Biochemist: The target is an Aeribacillus protein containing a sporulation initiation phosphotransferase B C-terminal domain: MADQRERWSIVDALSHSRHDWMNKLQLIKGHLSLKKYDRVKEIIDEIVVDAKQESKLCNLNMPSFAELLLTYNWKGHLLILDYEVLGEAMDCSSLDEEMFHFTTDLFQILNQNIDKKQENHITVTLELFKTENNVRFFYDFNGILTDDKTLLTFLKQYQSDAITIQQIHFDTYEFTLMVSKS

The starting design is a 68-residue minibinder: MARFRRAFRPIFRRIKQKLDALELQLEAAEAGLIELSPEEQERIREAYRENERVYERYERRYERRYGR

A model of the two together, with the target as the first chain:
């Protein structure tokens, strides 16, 4: 049996998922007890939207990238992740390894260089252009960078045959990166 | 421009969900459905105010980006 200290297990993932669903159910029960039926409907609608977004992420044939995003917030990071997938489903398998690698490194650098006393958010937006067989990944940071030199050096020196990285705007409190196929 | 607006949507949604959950606890205590000590209630109110400040900070960033 594999040492659990060295790997993330499916049991760990299922436990985190159960905790998240139990929290959602407790919110629903609480609003029901206060007779806030419109809020209950809104909460259920939000859960459905989230489930559809998760399905869209999982249907891109990017299993490593999807696993990274789906489990990120369970691992105690300072950086808070949200994602959104826009457009029709398409096969992005050729990008899985590179996007996993880039995103893992980017998030590691951010966690080491953001202000611990503030909420720091990263939003990953996937724009799918099925008819053009194209996809773009946007990384939008909002928070406070404590040191931007490691991050800027990483971005300038990142070399890949598969992806191109553009800095759209950049300052201490916010930046936007666009990542596209080379 | 619409793409940048969409990037802020998950942040605002997450903060609103936190505010809703905190408010629910205080309202449930007022209704007698749960028991919260005065210290627990004050911690929840402080968390609520902190998340309101975070929301306002992101509102200002949003308006700076799109209000020009």
């Amino acid at each position: 049996m594999a040492d659990q200290r060295e790997r993330w297990s499916i049991v760990d993932a299922l436990s985190h998922s159960r905790h998240d669903w139990m929290n959602k159910l407790q919110l629903i029960k609480g609003h029901l007890s206060l007779k806030k039926y419109d809020r209950v409907k809104e909460i259920i609608d939000e859960i459905v939207v989230d489930a559809k977004q998760e399905s869209k992420l999982c249907n891109l044939n990017m299993p490593s990238f999807a696993e990274l995003l789906l489990t990120y917030n369970w691992k105690g990071h300072l950086l808070i992740l949200d994602y959104e997938v826009l457009g029709e489903a398409m096969d992005c398998s050729s990008l899985d390894e590179e996007m996993f690698h880039f995103t893992t490194d980017l998030f590691q650098i951010l966690n080491q260089n953001i202000d611990k006393k503030q909420e720091n958010h990263i939003t990953v937006t996937l724009e799918l252009f099925k008819t053009e067989n194209n996809v773009r990944f946007f990384y939008d940071f909002n928070g406070i960078l404590t040191d931007d030199k490691t991050l800027l050096t990483f971005l300038k020196q990142y070399q890949s045959d598969a992806i191109t990285i553009q800095q759209i705007h950049f300052d201490t409190y916010e930046f936007t990166l666009m990542v596209s196929k080379s | 421009m619409a793409r940048f607006r969409r990037a802020f949507r998950p942040i605002f949604r997450r903060i609103k969900q936190k505010l809703d959950a905190l408010e629910l606890q205080l309202e449930a205590a007022e209704a007698g459905l749960i028991e919260l000590s005065p210290e627990e209630q004050e911690r929840i109110r402080e968390a609520y105010r902190e998340n309101e400040r975070v929301y306002e900070r992101y509102e200002r960033r949003y308006e700076r980006r799109y209000g020009r």

Where does it sit?

Structural biologist: Its first helix runs across the target's strands, past F138, N142, H121 and D82, to a helical patch around G30 and L34. Its second helix adds contacts near target N142 and E174. These structures are models, so every effect on binding is a prediction rather than a measurement.

Biochemist: The first step mutates the binder with R3H and R65K. What happens?

Structural biologist: R3 rests on target F138, and R65 forms a salt bridge with target E174. Predicted binding is unchanged, so the starting design remains the current lead. Histidine still meets the aromatic ring and lysine keeps the charge pair, which probably makes both adequate substitutes.

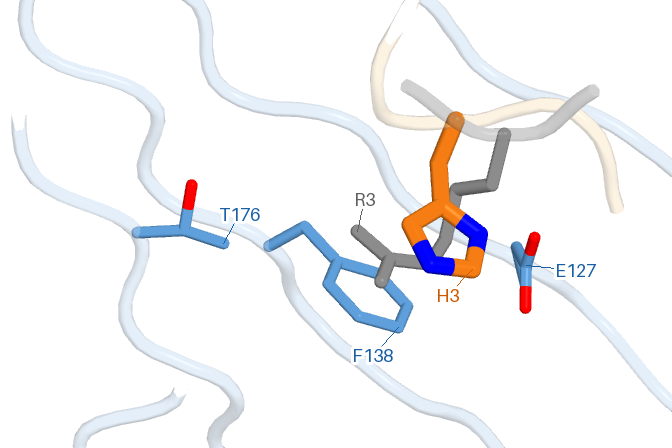
R3H beside target E127, F138 and T176, with the old side chain gray, the new one orange and target residues blue. Dashes in these pictures mark polar contacts in a single prediction; some don't hold up in repeat predictions, and the text doesn't count them.

Biochemist: What about A28L?

Structural biologist: A28, in the first helix, only grazes target L34. Computed binding goes up, and the mutation is kept. Leucine lies against target G30 and L34, probably filling the space beside the glycine and burying hydrophobic surface.

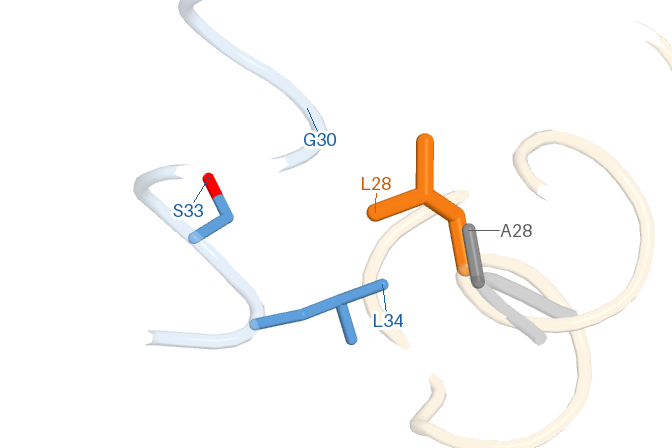
A28L beside target G30, S33 and L34.

Biochemist: And R13N, L28N and Y58N together?

Structural biologist: R13 pairs with target D50, L28 covers that helical patch, and Y58, in the second helix, packs against target H121 and N142 while hydrogen bonding to the target backbone. Predicted binding is reduced, so the current lead stands. The binder sits differently: N13 meets target E46, N28 has no stable partner, and N58 hardly reaches N142. Smaller polar side chains probably cost packing, but the blame cannot be divided.

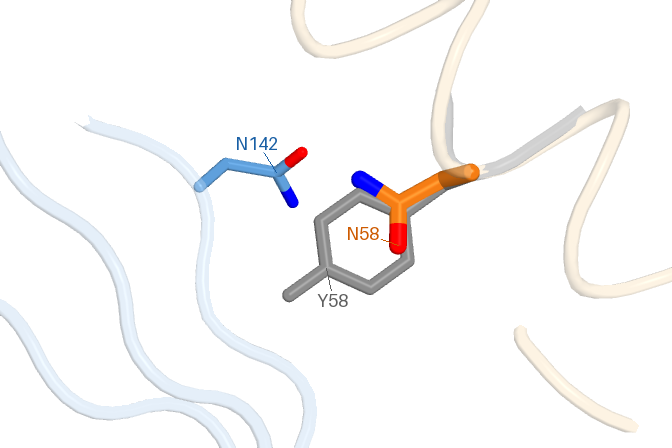
Y58N near target N142, with the old binder laid onto the new pose.

Biochemist: What does E27Y do?

Structural biologist: Binder E27 touches target L34 and forms a salt bridge with K36. Computed binding goes down sharply, and glutamate stays. Tyrosine touches both residues without the charge pair, while binder L33 loses target S33, and binder R9 replaces R6 at target E84. Lost attraction or an awkwardly bulky ring could contribute, though the contacts don't explain so large a drop.

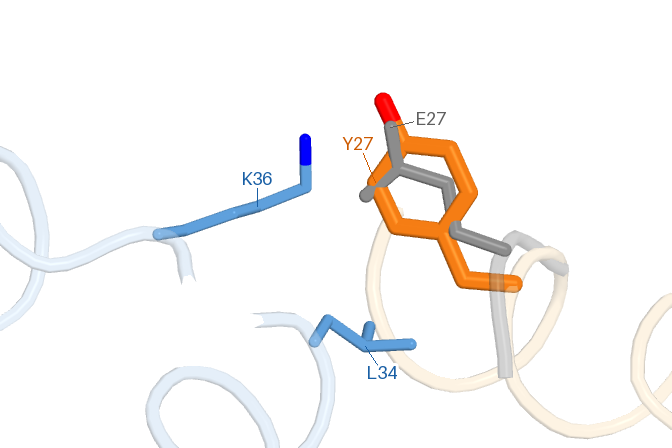
E27Y beside target L34 and K36.

Biochemist: How does R3H fare alone?

Structural biologist: In the current lead, R3 lies on target F138 and pairs with E127. The mutation is predicted to be harmless, but is not adopted. Histidine keeps only F138, suggesting that this salt bridge adds little.

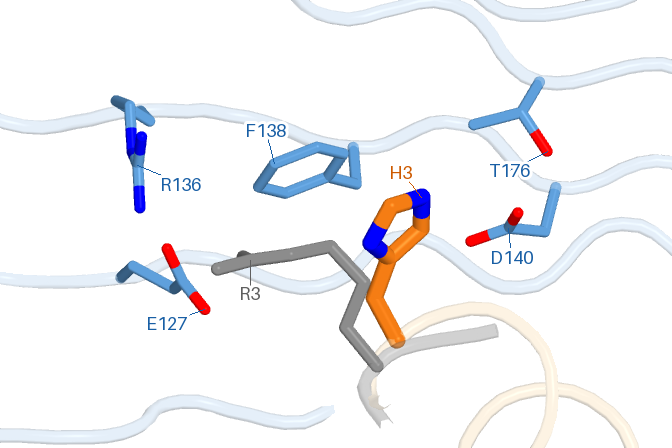
R3H among target E127, R136, F138, D140 and T176.

Biochemist: The next step combines F4Q and F8Y. Where are those?

Structural biologist: Early in the first helix, with F4 against target T176 and F8 against target N142. The design is predicted to bind more tightly and becomes the current lead. Q4 meets target H169, while Y8 keeps its packing and adds hydrogen bonds to target N142 and E174. Polar groups plausibly suit this polar surface, although neither mutation is isolated.

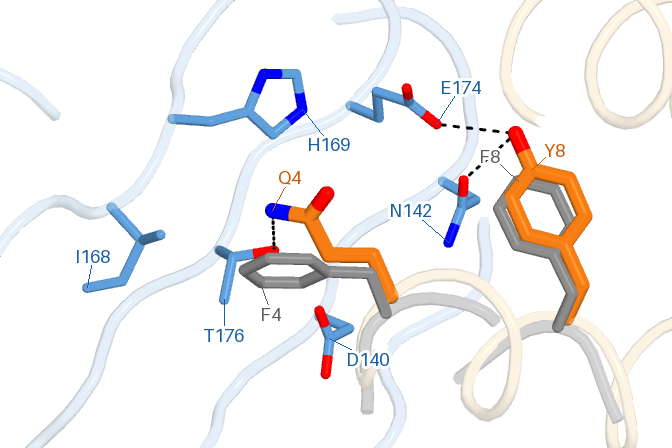
F4Q and F8Y near target N142, H169, E174 and T176.

Biochemist: What about Y58F with R65K?

Structural biologist: Besides packing, Y58 hydrogen bonds to target Q118 and the backbone of E119 and N142; R65 engages target H169 and E174. Predicted binding is unchanged, and neither mutation is kept. F58 gives up the hydrogen bonds but rests on E119, H121 and N142, and K65 pairs with target D171 and E174. A ring and a positive charge seem sufficient.

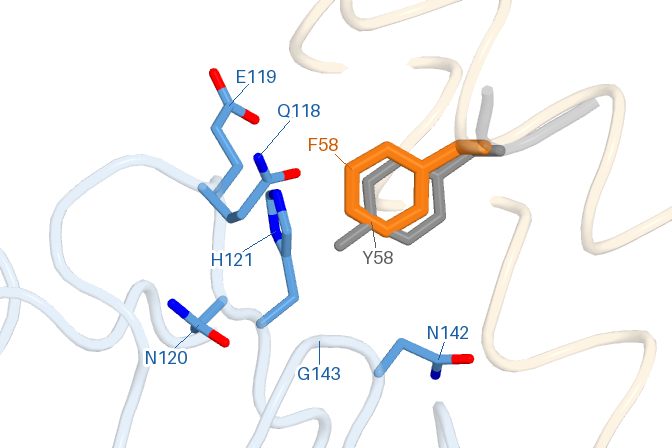
Y58F beside target Q118, E119, H121 and N142.

Biochemist: And R3I, R14L and R65Y?

Structural biologist: R3 now contacts target F138 and D140, and R65 has its E174 salt bridge. R14 lies along target I80, hydrogen bonds to the L81 backbone and pairs with D82. This step is predicted to be harmful and is dropped. I3 keeps F138, L14 scarcely reaches the target, and Y65 touches E174 and hydrogen bonds to D171. All three lose salt bridges. Since position 3 tolerates that, positions 14 and 65 are likelier causes.

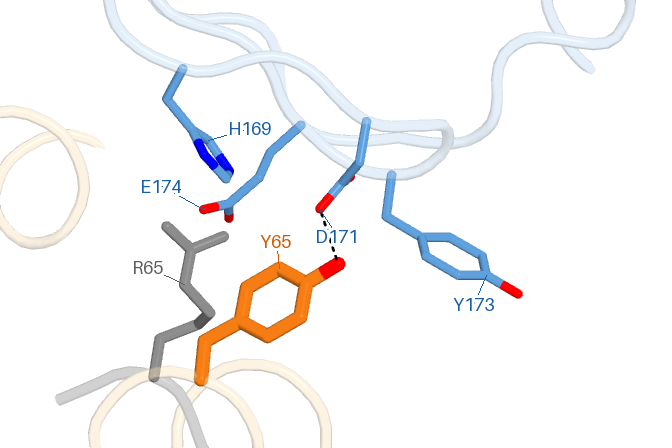
R65Y near target H169, D171, Y173 and E174.

Biochemist: What comes of P10F, L24I and E27R?

Structural biologist: P10 touches target D82, L24 sits on target L27, G30 and H31, and E27 pairs with target K36. Computed binding holds level, so the current lead stays. F10 extends to target E84 and T123, I24 trades target L27 for L34, and R27 puts a positive charge beside K36. Added packing may offset that repulsion, or the salt bridge may be dispensable, so charge loss alone is a doubtful explanation for E27Y.

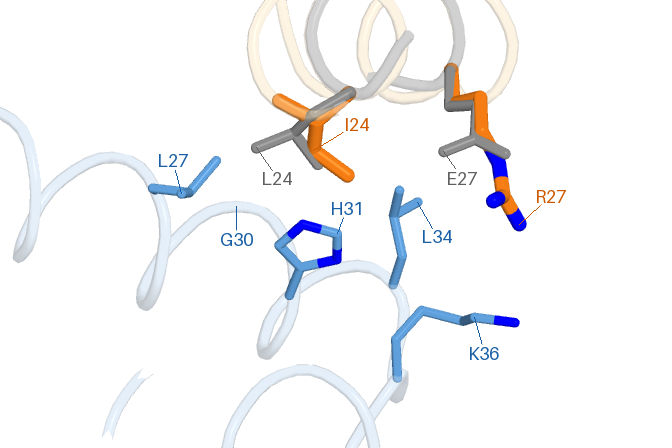
L24I and E27R beside target L27, G30, H31, L34 and K36.

Biochemist: How about L33Y and R57E?

Structural biologist: L33, in the binder's loop, touches target S33, and R57 hydrogen bonds to target Q118. Predicted binding is unchanged, and both are left behind. Y33 adds a hydrogen bond to the S33 backbone and touches target L34, while E57 nearly loses Q118. The effects may cancel, or both may be small.

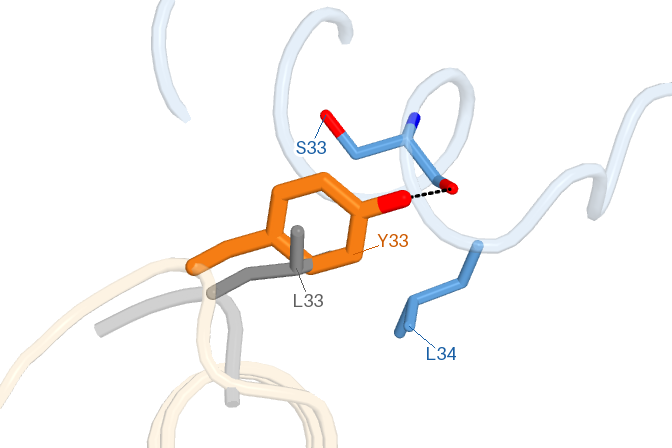
L33Y beside target S33 and L34.

Biochemist: What happens with R14K, Y58E and R65Q?

Structural biologist: R14 holds target I80, L81 and D82, Y58 covers target H121 and N142, and R65 pairs with target E174. The variant is predicted to bind far more weakly and is discarded. The binder shifts, K14 and Q65 make only glancing contact, and E58 keeps N142 but loses H121. Binder Y8 also lets go of N142. Lysine may lack arginine's reach and hydrogen bonding geometry, but three attachment points change at once.

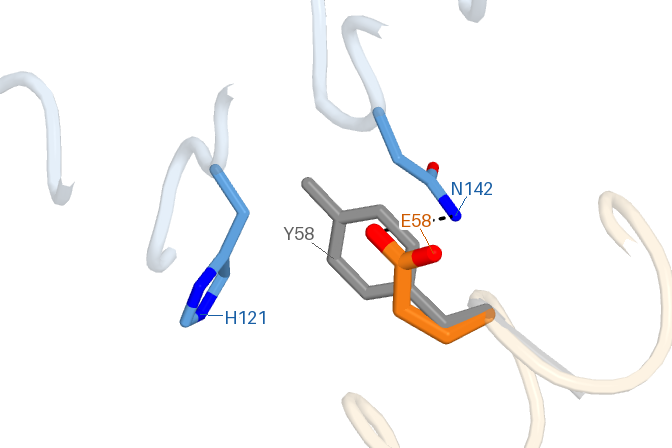
Y58E near target H121 and N142, with the old binder laid onto the new pose.

Biochemist: And Y58F by itself?

Structural biologist: It removes the hydroxyl from the tyrosine that bonds to target Q118 and the nearby backbone. It is predicted to be harmless, and the current lead is retained. Phenylalanine covers target E119, H121 and N142, so the ring appears to matter more than the hydrogen bonds.

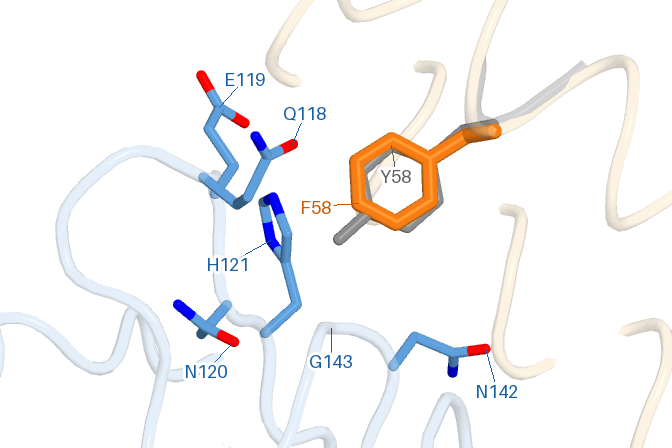
Y58F among target Q118, E119, H121 and N142.

Biochemist: What if R3H, P10L and Y58F come together?

Structural biologist: Beforehand, R3 contacts target F138 and D140, P10 touches target D82, and Y58 has the same ring contacts and hydrogen bonds. Predicted binding is improved, and all three carry forward. H3, L10 and F58 keep their packing partners, while binder Q4 gains target D140 and N142, and binder A7 gains target T123. Replacing proline may give a more regular helix that seats better. R3H and Y58F are each neutral alone, which points toward P10L, but it could take the combination.

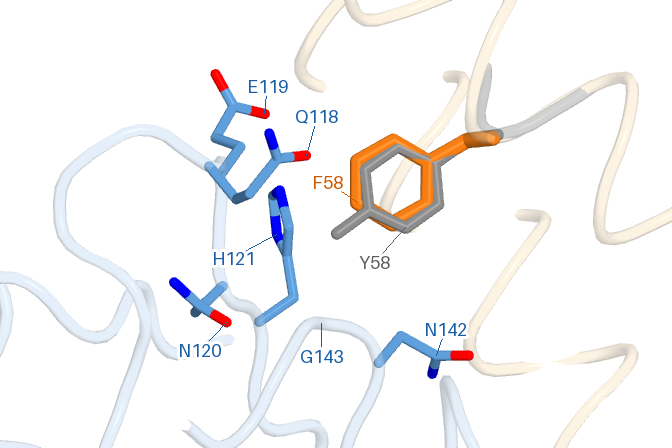
Y58F near target Q118, E119, H121 and N142.

Biochemist: What about R6D, R14Y and I15R?

Structural biologist: R6 rests on target L86, R14 has its network around target D82, and I15 brushes target E119. Computed binding goes down, so none is kept. D6 has no lasting contact, and Y14 lies against target I80, E119 and H121 without the bonds to L81 and D82. R15 gains a salt bridge with E119, apparently too little to compensate.

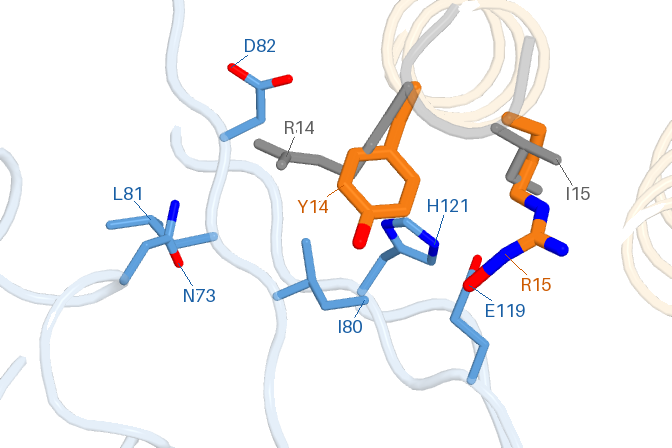
R14Y and I15R near target I80, L81, D82, E119 and H121.

Biochemist: What does R57M do?

Structural biologist: R57 now only skims target Q118. Predicted binding is unchanged, and arginine stays. Methionine makes similarly faint contact, suggesting a peripheral position.

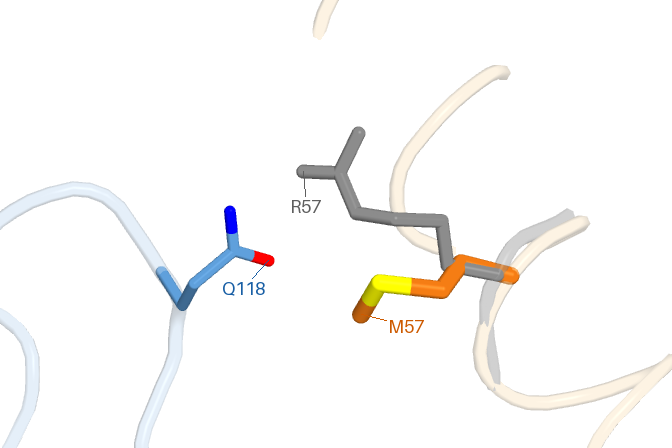
R57M beside target Q118.

Biochemist: And K18R?

Structural biologist: K18 forms a salt bridge with target E119. Computed binding stays about the same, and the mutation is not taken up. Arginine makes the same pair, so either positive side chain seems to serve.

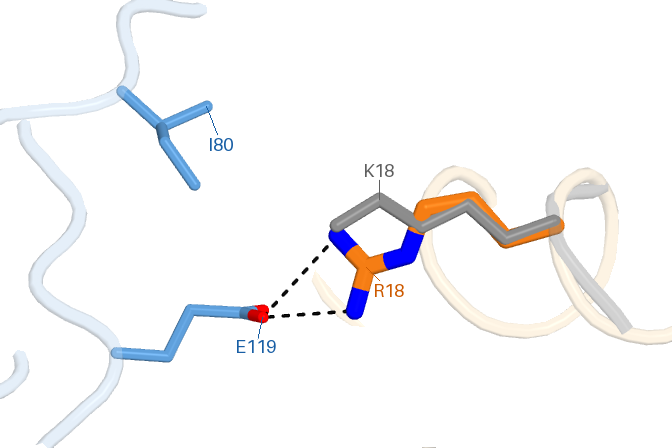
K18R near target I80 and E119.

Biochemist: Which design comes out best overall?

Structural biologist: The one carrying R3H, F4Q, F8Y, P10L, A28L and Y58F: MAHQRRAYRLIFRRIKQKLDALELQLELAEAGLIELSPEEQERIREAYRENERVYERFERRYERRYGR

It is predicted to bind far more tightly than the start, and its interface is modelled with confidence.

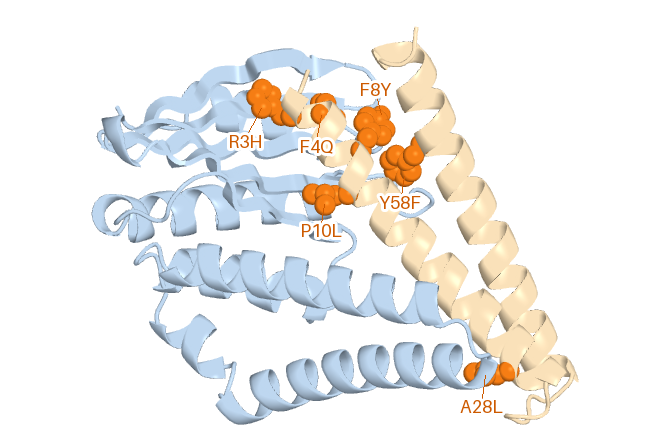
The final complex, with the target pale blue, the binder pale orange and side chains that differ from the start as orange spheres.

Biochemist: So what does this target want from a binder?

Structural biologist: The predictions favor aliphatic side chains at binder positions 24 and 28 against the helix around target G30, and I11 plus an aromatic ring at 58 over target H121 and N142. On the polar strands they favor hydrogen bonding residues, Q4 and Y8 together, and probably leucine over proline at 10. They also favor keeping R14 against target I80, L81 and D82, with positive charges at 18 and 65 facing target E119 and E174. Positions 3 and 57 look permissive.

They argue against tyrosine at 27. They also disfavor replacing R14 or putting small polar or acidic residues in place of the packing side chains, as with N28, N58 and E58, though those warnings rest on combined mutations.